# Tuning a minibinder against a CULT domain-containing protein

The starting design is an 86-residue helical minibinder that rests its first and fourth helices against the target, a bacterial CULT domain-containing protein.

Target sequence: MIPRFAECGFSPLRPLIFREMDGDFRGGGSTRLTSDEEIDTGNGNNWFYCRFCRARITSFSRMIEVNGSHCHVFANPHGKVFEIGCFSAAPGCVHHGTPTRECTWFTGCSWRFSLCAVCSAHLGWHYQSDLAGSFWGLVLANLVNS

Starting binder: QSVVEEYKETQRERLKRLGLSSKIPQFEKFFDEKVEKYLKNPGKKLSEEEFLEELAKFIEGLDEKQKEAVERFYDNMYDFILALPQ

Backbone model:
Amino acid sequence: MIPRFAECGFSPLRPLIFREMDGDFRGGGSTRLTSDEEIDTGNGNNWFYCRFCRARITSFSRMIEVNGSHCHVFANPHGKVFEIGCFSAAPGCVHHGTPTRECTWFTGCSWRFSLCAVCSAHLGWHYQSDLAGSFWGLVLANLVNS
Amino acid sequence: QSVVEEYKETQRERLKRLGLSSKIPQFEKFFDEKVEKYLKNPGKKLSEEEFLEELAKFIEGLDEKQKEAVERFYDNMYDFILALPQ
């Protein structure tokens, strides 16, 4: 697992959790949990917050890899580029819209917009596989670590 | 219900809580116009200048707490529209 130095100004010392989407993608229970408690010593919360309203969205312990990477860069049909991080849970988000496969970035997954539960800021997408489970792809520029 | 309609509903409620119910029609007219323009023009960006001009008009006469909230509201809306894939 490679730390993320440049994303949203985060410290690269945060723990990375490698996880196949085993409940979602039939990964056979091969999820690895990696924790680095030393990275958390200066911040007991270990949370990512909404850039716009500072609500708690997700946590460093929920970071996962999808297709071999936590971080992905995609462009939507209008050319807007997103750098997203993959998470196993995002308690601060709600889903809006009907699931669709249109323009999906993750083959075999449908998606819905994932918005901040407090202020409705667009924070990313919720992806769901027909075979199993789900994950969140969150726009790293819309999360803050403080 | 579409993601656009759910977004508008949530933002209406936020404006009500800020004491800005009278500005809801202004918000919705601007929002609907920008969503329509954006979706009809693939590959074109939303004008930041137009958003700043609308923000300036929207905050006239508001107190500082309301101004701060509305600035975040417009920043949030700009980012939401940019994420629309259609």

On helix 1, V3 lies against target H96 and F113, E6 hydrogen-bonds to target H96 and G97, and R14 reaches target C119. Y38, on helix 2, touches target H78. On helix 4, D79 forms a salt bridge with target R51, while F80, A83 and the tail residues L84 and P85 gather around target F113.

All structures and outcomes here are computed rather than measured, with each effect drawn from a comparison of predicted interfaces. Each variant is built on the best design so far, called the reference.

## T10Q, L84M and P85H

Would T10Q, L84M and P85H make the binder better? Probably not; the variant looks worse.

In the tail, P85 sits against target P77, W111 and F113. Histidine leaves those aromatic rings for target N76 and H78, which may sacrifice useful hydrophobic contact. M84 still meets target F113, and Q10 settles against target S120.

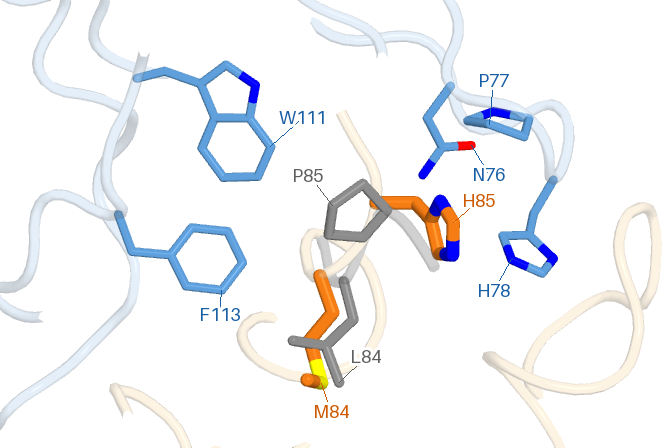
P85H and L84M near target P77, W111 and F113, with old side chains in gray, new ones in orange and target residues in blue. Here and below, any dashes link polar atoms that lie close in one sampled model; some don't hold up in repeat predictions, and the text doesn't count them.

## K45M and P85V

Does the binder bind better with K45M and P85V? No, predicted binding is about the same, so the reference stays.

Methionine gives loop position 45 a foothold on target G79 and K80, where lysine has no steady contact. V85 trades proline's aromatic neighbours for target N76. Gains and losses may cancel.

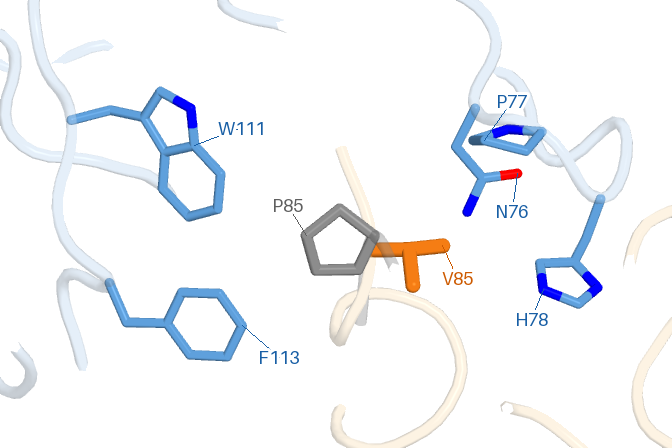
P85V beside target N76, P77, W111 and F113.

## E6S and L39N

Does the variant with E6S and L39N retain less affinity than the reference? Yes, it is predicted to retain far less.

The variant cannot be placed reliably, so its contacts are unknown. Serine is probably too short to reproduce glutamate's hydrogen bonds to target H96 and the G97 backbone. L39 only grazes target H78, though asparagine there could unsettle helix 2.

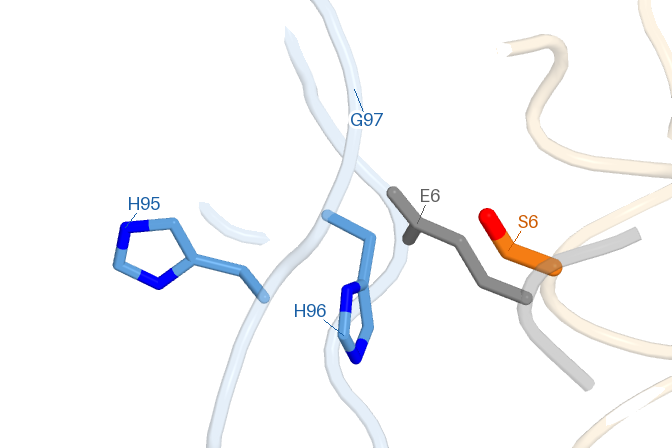
E6S near target H95, H96 and G97.

## Y7V and Q86V

Do Y7V and Q86V undermine what the reference does well? Yes, the predicted interface is worse.

In the reference, Y7 brushes target H96 and S120, and the terminal Q86 brushes target H78 and E102. Such light contacts do not explain the decline, and the variant has no dependable pose to inspect.

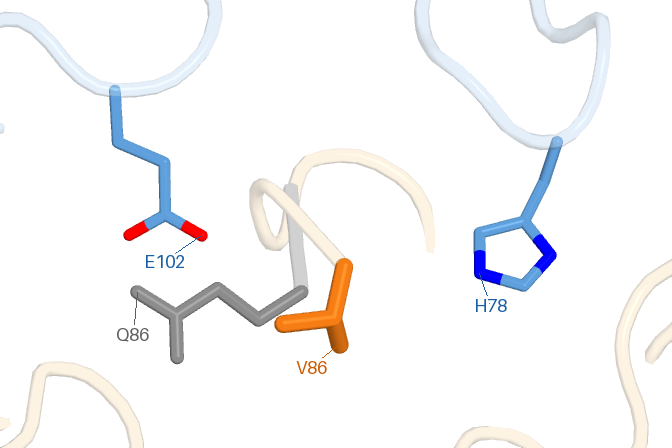
Q86V beside target H78 and E102.

## E6T and D75W

Is it true that the variant with E6T and D75W binds more poorly? Yes, far more poorly in the prediction.

No convincing arrangement emerges. Threonine, like serine, lacks glutamate's reach and charge, so the link to target H96 may again be at stake. D75W also puts a bulky ring on helix 4, close to target R51 and F52, where it might not fit.

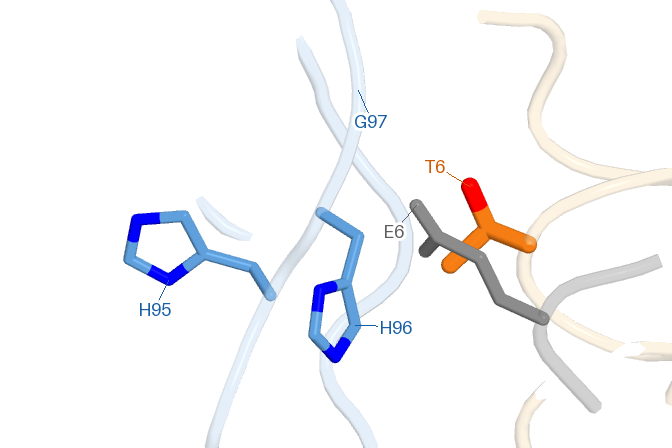
E6T alongside target H95, H96 and G97.

## Q11H, R14K and L82V

Does the variant with Q11H, R14K and L82V match, exceed or fall short of the reference? Its predicted binding falls short.

In the reference, Q11 skims target C119, R14 hydrogen-bonds to that cysteine's backbone, and L82 leans on target K80. Lysine may miss arginine's bond, and branched valine may suit helix 4 less well, but the variant's placement is too uncertain to tell.

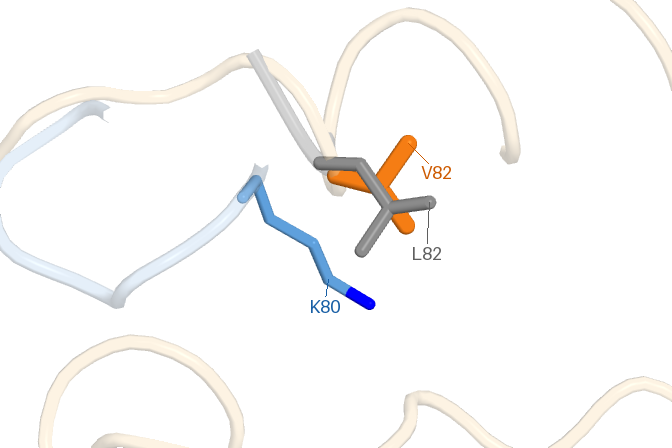
L82V next to target K80.

## Y7H, F80S and L82M

Would Y7H, F80S and L82M improve the binder? Probably not; the variant looks far worse.

F80 covers target F113 and L115, a hydrophobic strand surface that small, polar serine would struggle to shield. That is a plausible cause, although no trustworthy pose results, and the substitutions near target S120 (Y7H) and K80 (L82M) could contribute.

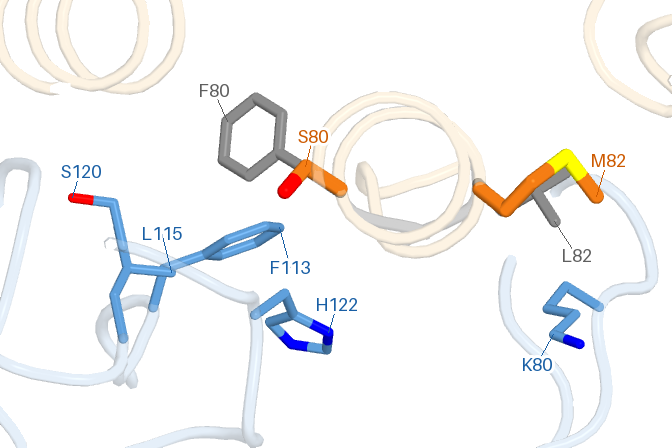
L82M and F80S laid onto the reference's pose, near target K80, F113 and L115.

## Y7W, K44E and K45M

Does the binder bind better with Y7W, K44E and K45M? Yes, it is predicted to bind far better, and this variant becomes the reference.

Tryptophan's larger ring rests on target S120, which tyrosine only brushes. In the binder's loop, M45 lies against target K80 and E44 lightly touches target H78, whereas neither lysine has a steady partner. Removing positive charge near target K80 may help.

The binder also shifts: Q1 gains a backbone hydrogen bond to target H96, V3 reaches target L115 and T10 meets target C119, while F80 leaves target F113. The hydrogen bonds from E6 and R14 to the target's backbone disappear. No single substitution can take the credit.

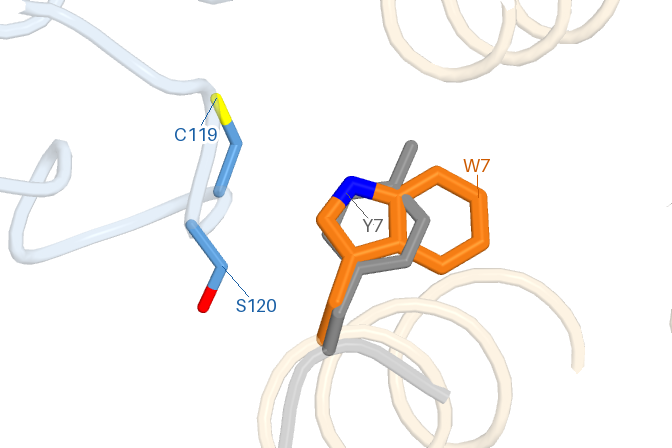
Y7W near target C119 and S120, with the old binder laid onto the new pose.

## L52H, L55V and L82P

Does the variant with L52H, L55V and L82P retain less affinity than the new reference? Yes, its expected affinity is far lower.

It finds no reliable position on the target. Proline could distort the end of helix 4, where L82 touches target K80 and its backbone bonds to target N76. L52 and L55, on helix 3, have no lasting target contact, so replacing them may disturb the binder's own fold.

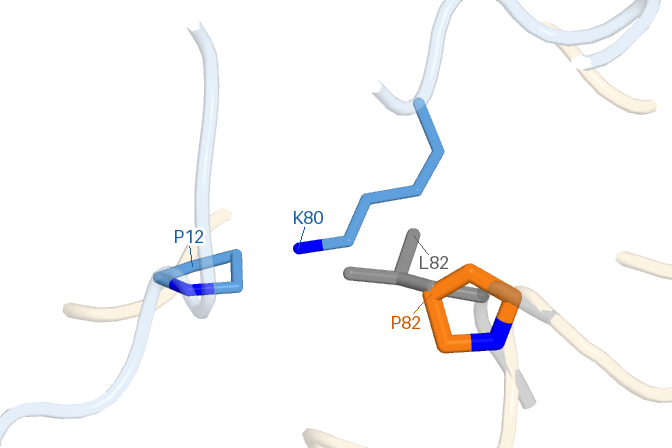
L82P laid onto the reference's pose, beside target P12 and K80.

## V3M and P85L

Do V3M and P85L undermine the reference's fit? Yes, the predicted loss is large.

Compact V3 fits against target H96, F113 and L115. The longer methionine extends toward target W111 and R112, and L85 exchanges target F113 for N76 and P77. As the binder moves, Q1 and E6 lose their bonds to target H96 and W7 leaves target S120, suggesting that helix 1 is pushed out of place.

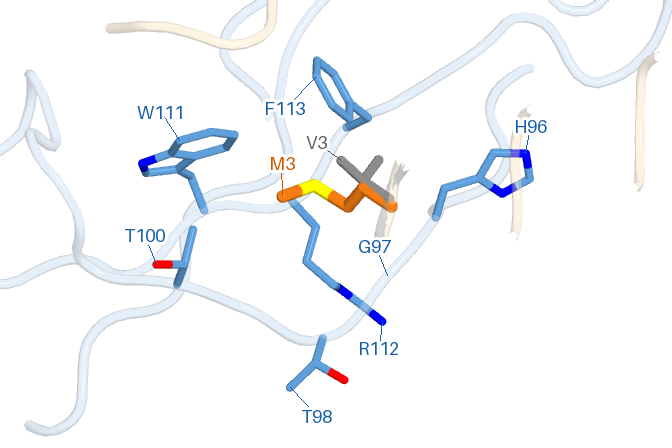
V3M among target H96, W111, R112 and F113, with the old binder laid onto the new pose.

## Y38F and G43D

Is it true that Y38F and G43D weaken binding? Yes, modelled binding is much weaker.

F38 still touches target H78, but D43 loses glycine's light contact with target P77 and H78. The binder repositions, losing the contacts of Q1 with target H96 and V3 with target L115. The loop may need glycine's flexibility, or tyrosine's hydroxyl may matter.

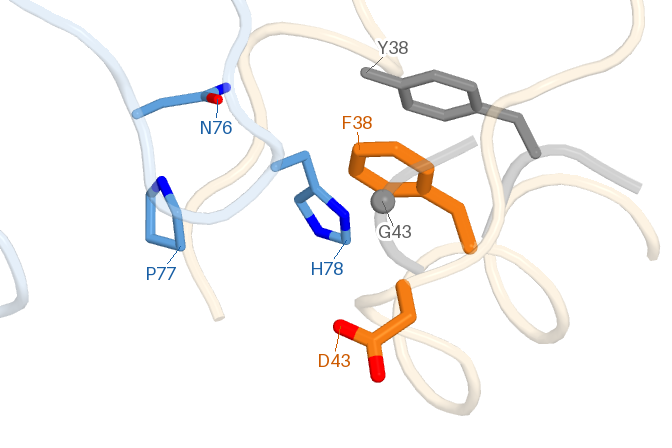
Y38F and G43D beside target N76, P77 and H78.

## Y38L and P85V

With Y38L and P85V, does binding match, exceed or fall short of the reference? It is predicted to fall far short.

L38 keeps contact with target H78, but without an aromatic ring. In a shifted pose, V85 leaves target F113 for N76, P77 and H78, and Q86 reaches target W105 and W125. These new contacts apparently do not compensate. P85V appeared earlier without a net loss, so it cannot simply be blamed.

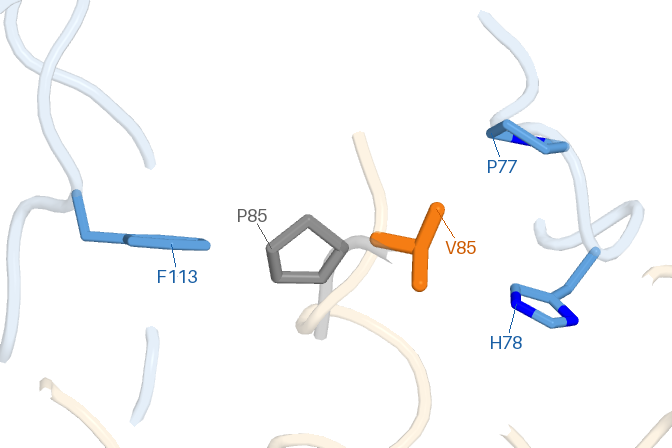
P85V near target P77, H78 and F113.

## L52F and A83S

Would L52F and A83S make the binder better? Probably not; it looks much worse.

The methyl group of A83 nestles against target F82 and H122. Serine gains a hydrogen bond to that histidine but loses the phenylalanine, and helix 1 gives up contacts as the binder shifts. A hydroxyl may suit this aromatic niche poorly, though F52, still without a steady target partner, could act through the fold.

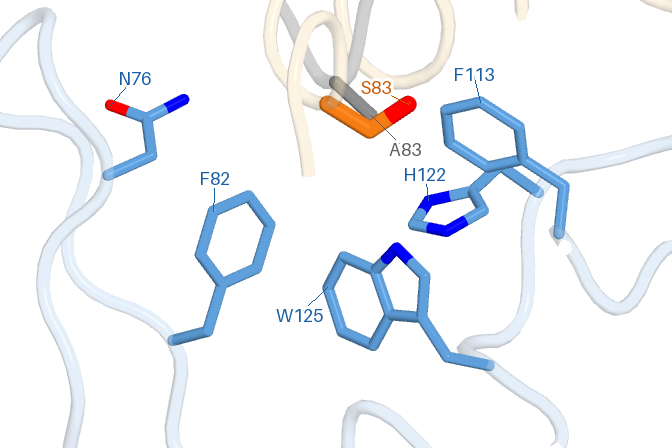
A83S among target F82, F113, H122 and W125.

## R72K and Q86R

Does the binder bind better with R72K and Q86R? No, computed binding is about the same, and neither substitution is kept.

Position 72 on helix 4 still only skims target F52, now with R51 as well, and position 86 still grazes target H78. Such loose contacts probably leave room for either side chain.

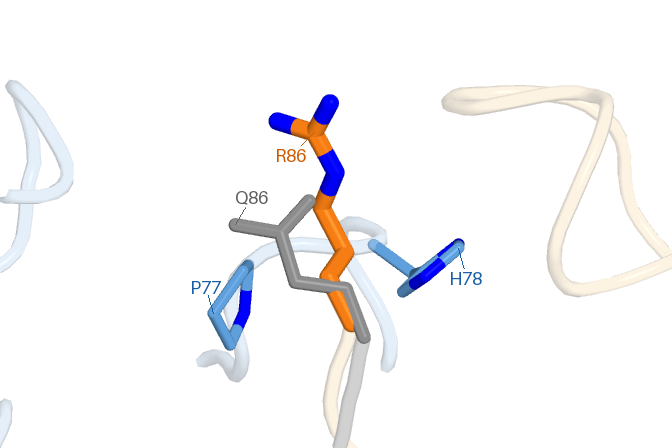
Q86R next to target P77 and H78.

## D79E and L82T

Does the variant with D79E and L82T retain less affinity than the reference? No, it is predicted to hold more, and it becomes the reference.

Both substitutions on helix 4 engage target K80. Glutamate, a carbon longer than aspartate, stays against target F52 and swaps a hydrogen bond to target N142 for a salt bridge with the lysine. T82 keeps leucine's contacts with target N76 and K80 and adds a hydrogen bond to the latter. Giving that positive charge polar partners plausibly explains the gain.

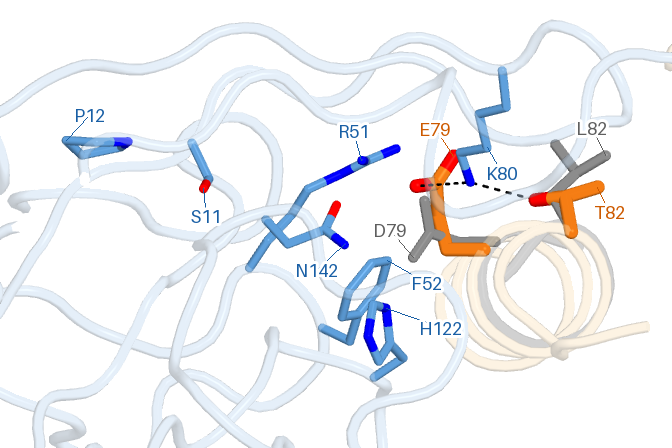
D79E and L82T near target F52, K80 and N142.

## R14Q, T82N and P85V

Do R14Q, T82N and P85V undermine this reference? Yes, the prediction is worse.

Q14 loses arginine's contact with target C119. N82 still touches target K80 but lacks threonine's hydrogen bond to it, and V85 moves off target W111 and F113. M45 also lets go of target H78 and K80, so the cost may be spread across the interface.

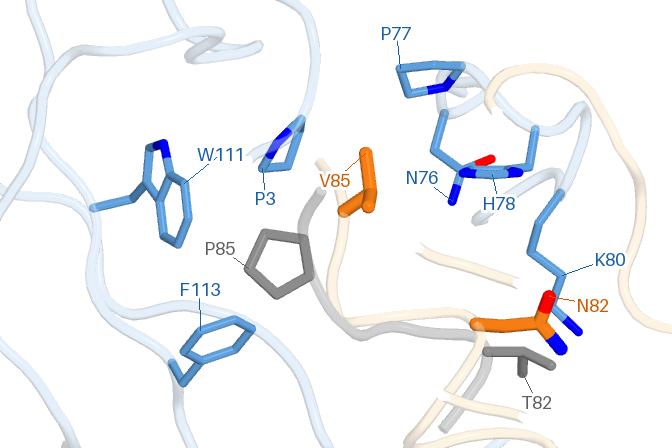
T82N and P85V beside target N76, K80, W111 and F113.

## R14Y, E79L and A83G

Is it true that the variant with R14Y, E79L and A83G binds more poorly? Yes, predicted binding is far weaker.

Y14 loses touch with target C119. L79 stays on target F52 but has no charge to pair with target K80, and G83 lacks the methyl group that meets target F82 and H122. The binder shifts, and Q1 and E6 lose their bonds to target H96. Any of these losses could contribute.

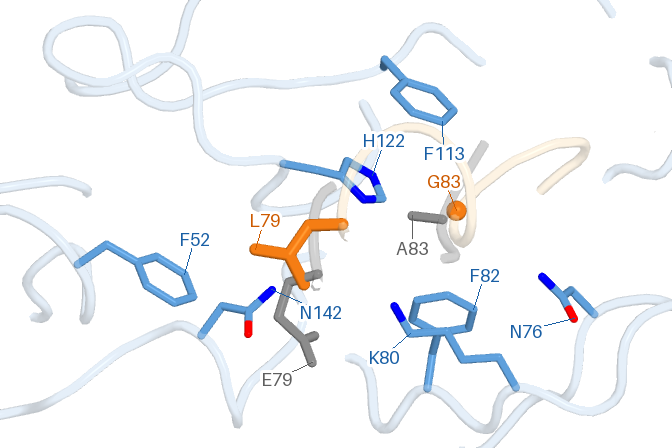
E79L and A83G near target F52, K80, F82 and H122.

## The design with Y7W, K44E, K45M, D79E and L82T

The best design carries these five substitutions. Its interface is confidently modelled, and it is predicted to bind far better than the start.

Final binder: QSVVEEWKETQRERLKRLGLSSKIPQFEKFFDEKVEKYLKNPGEMLSEEEFLEELAKFIEGLDEKQKEAVERFYDNMYEFITALPQ

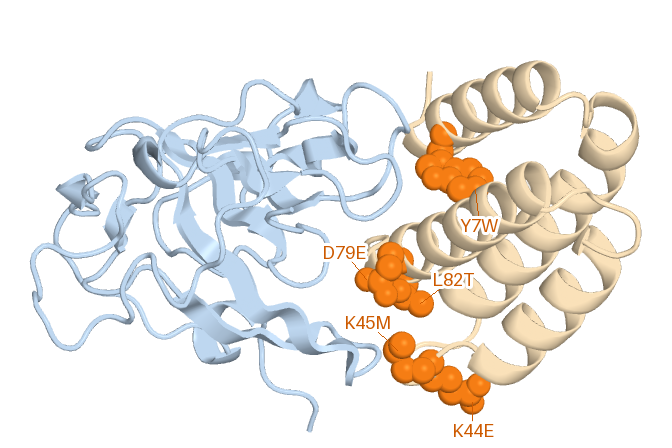
The final complex, with the target pale blue, the binder pale orange and the substituted side chains as orange spheres.

## What this target wants

Because the substitutions come in groups, preferences at single positions are inferences. On helix 1, the predictions favor a compact hydrophobic residue at 3 against target H96 and L115, glutamate at 6 to bond with target H96, a large aromatic at 7 over target S120, and arginine at 14 beside target C119.

Around target H78 and K80, they favor keeping Y38 and G43 and replacing the binder's loop lysines with E44 and M45. Target K80 also appears to welcome a long acidic side chain at binder position 79 and threonine's hydroxyl at 82. The target's aromatic patch of F82, W111 and F113 suits the binder's nonpolar A83, L84 and P85.

The predictions argue against shortening E6, enlarging V3, putting serine at 80 or 83, trimming A83 to glycine, or placing proline at 82. An added hydrogen bond looks most useful when the existing packing survives alongside it.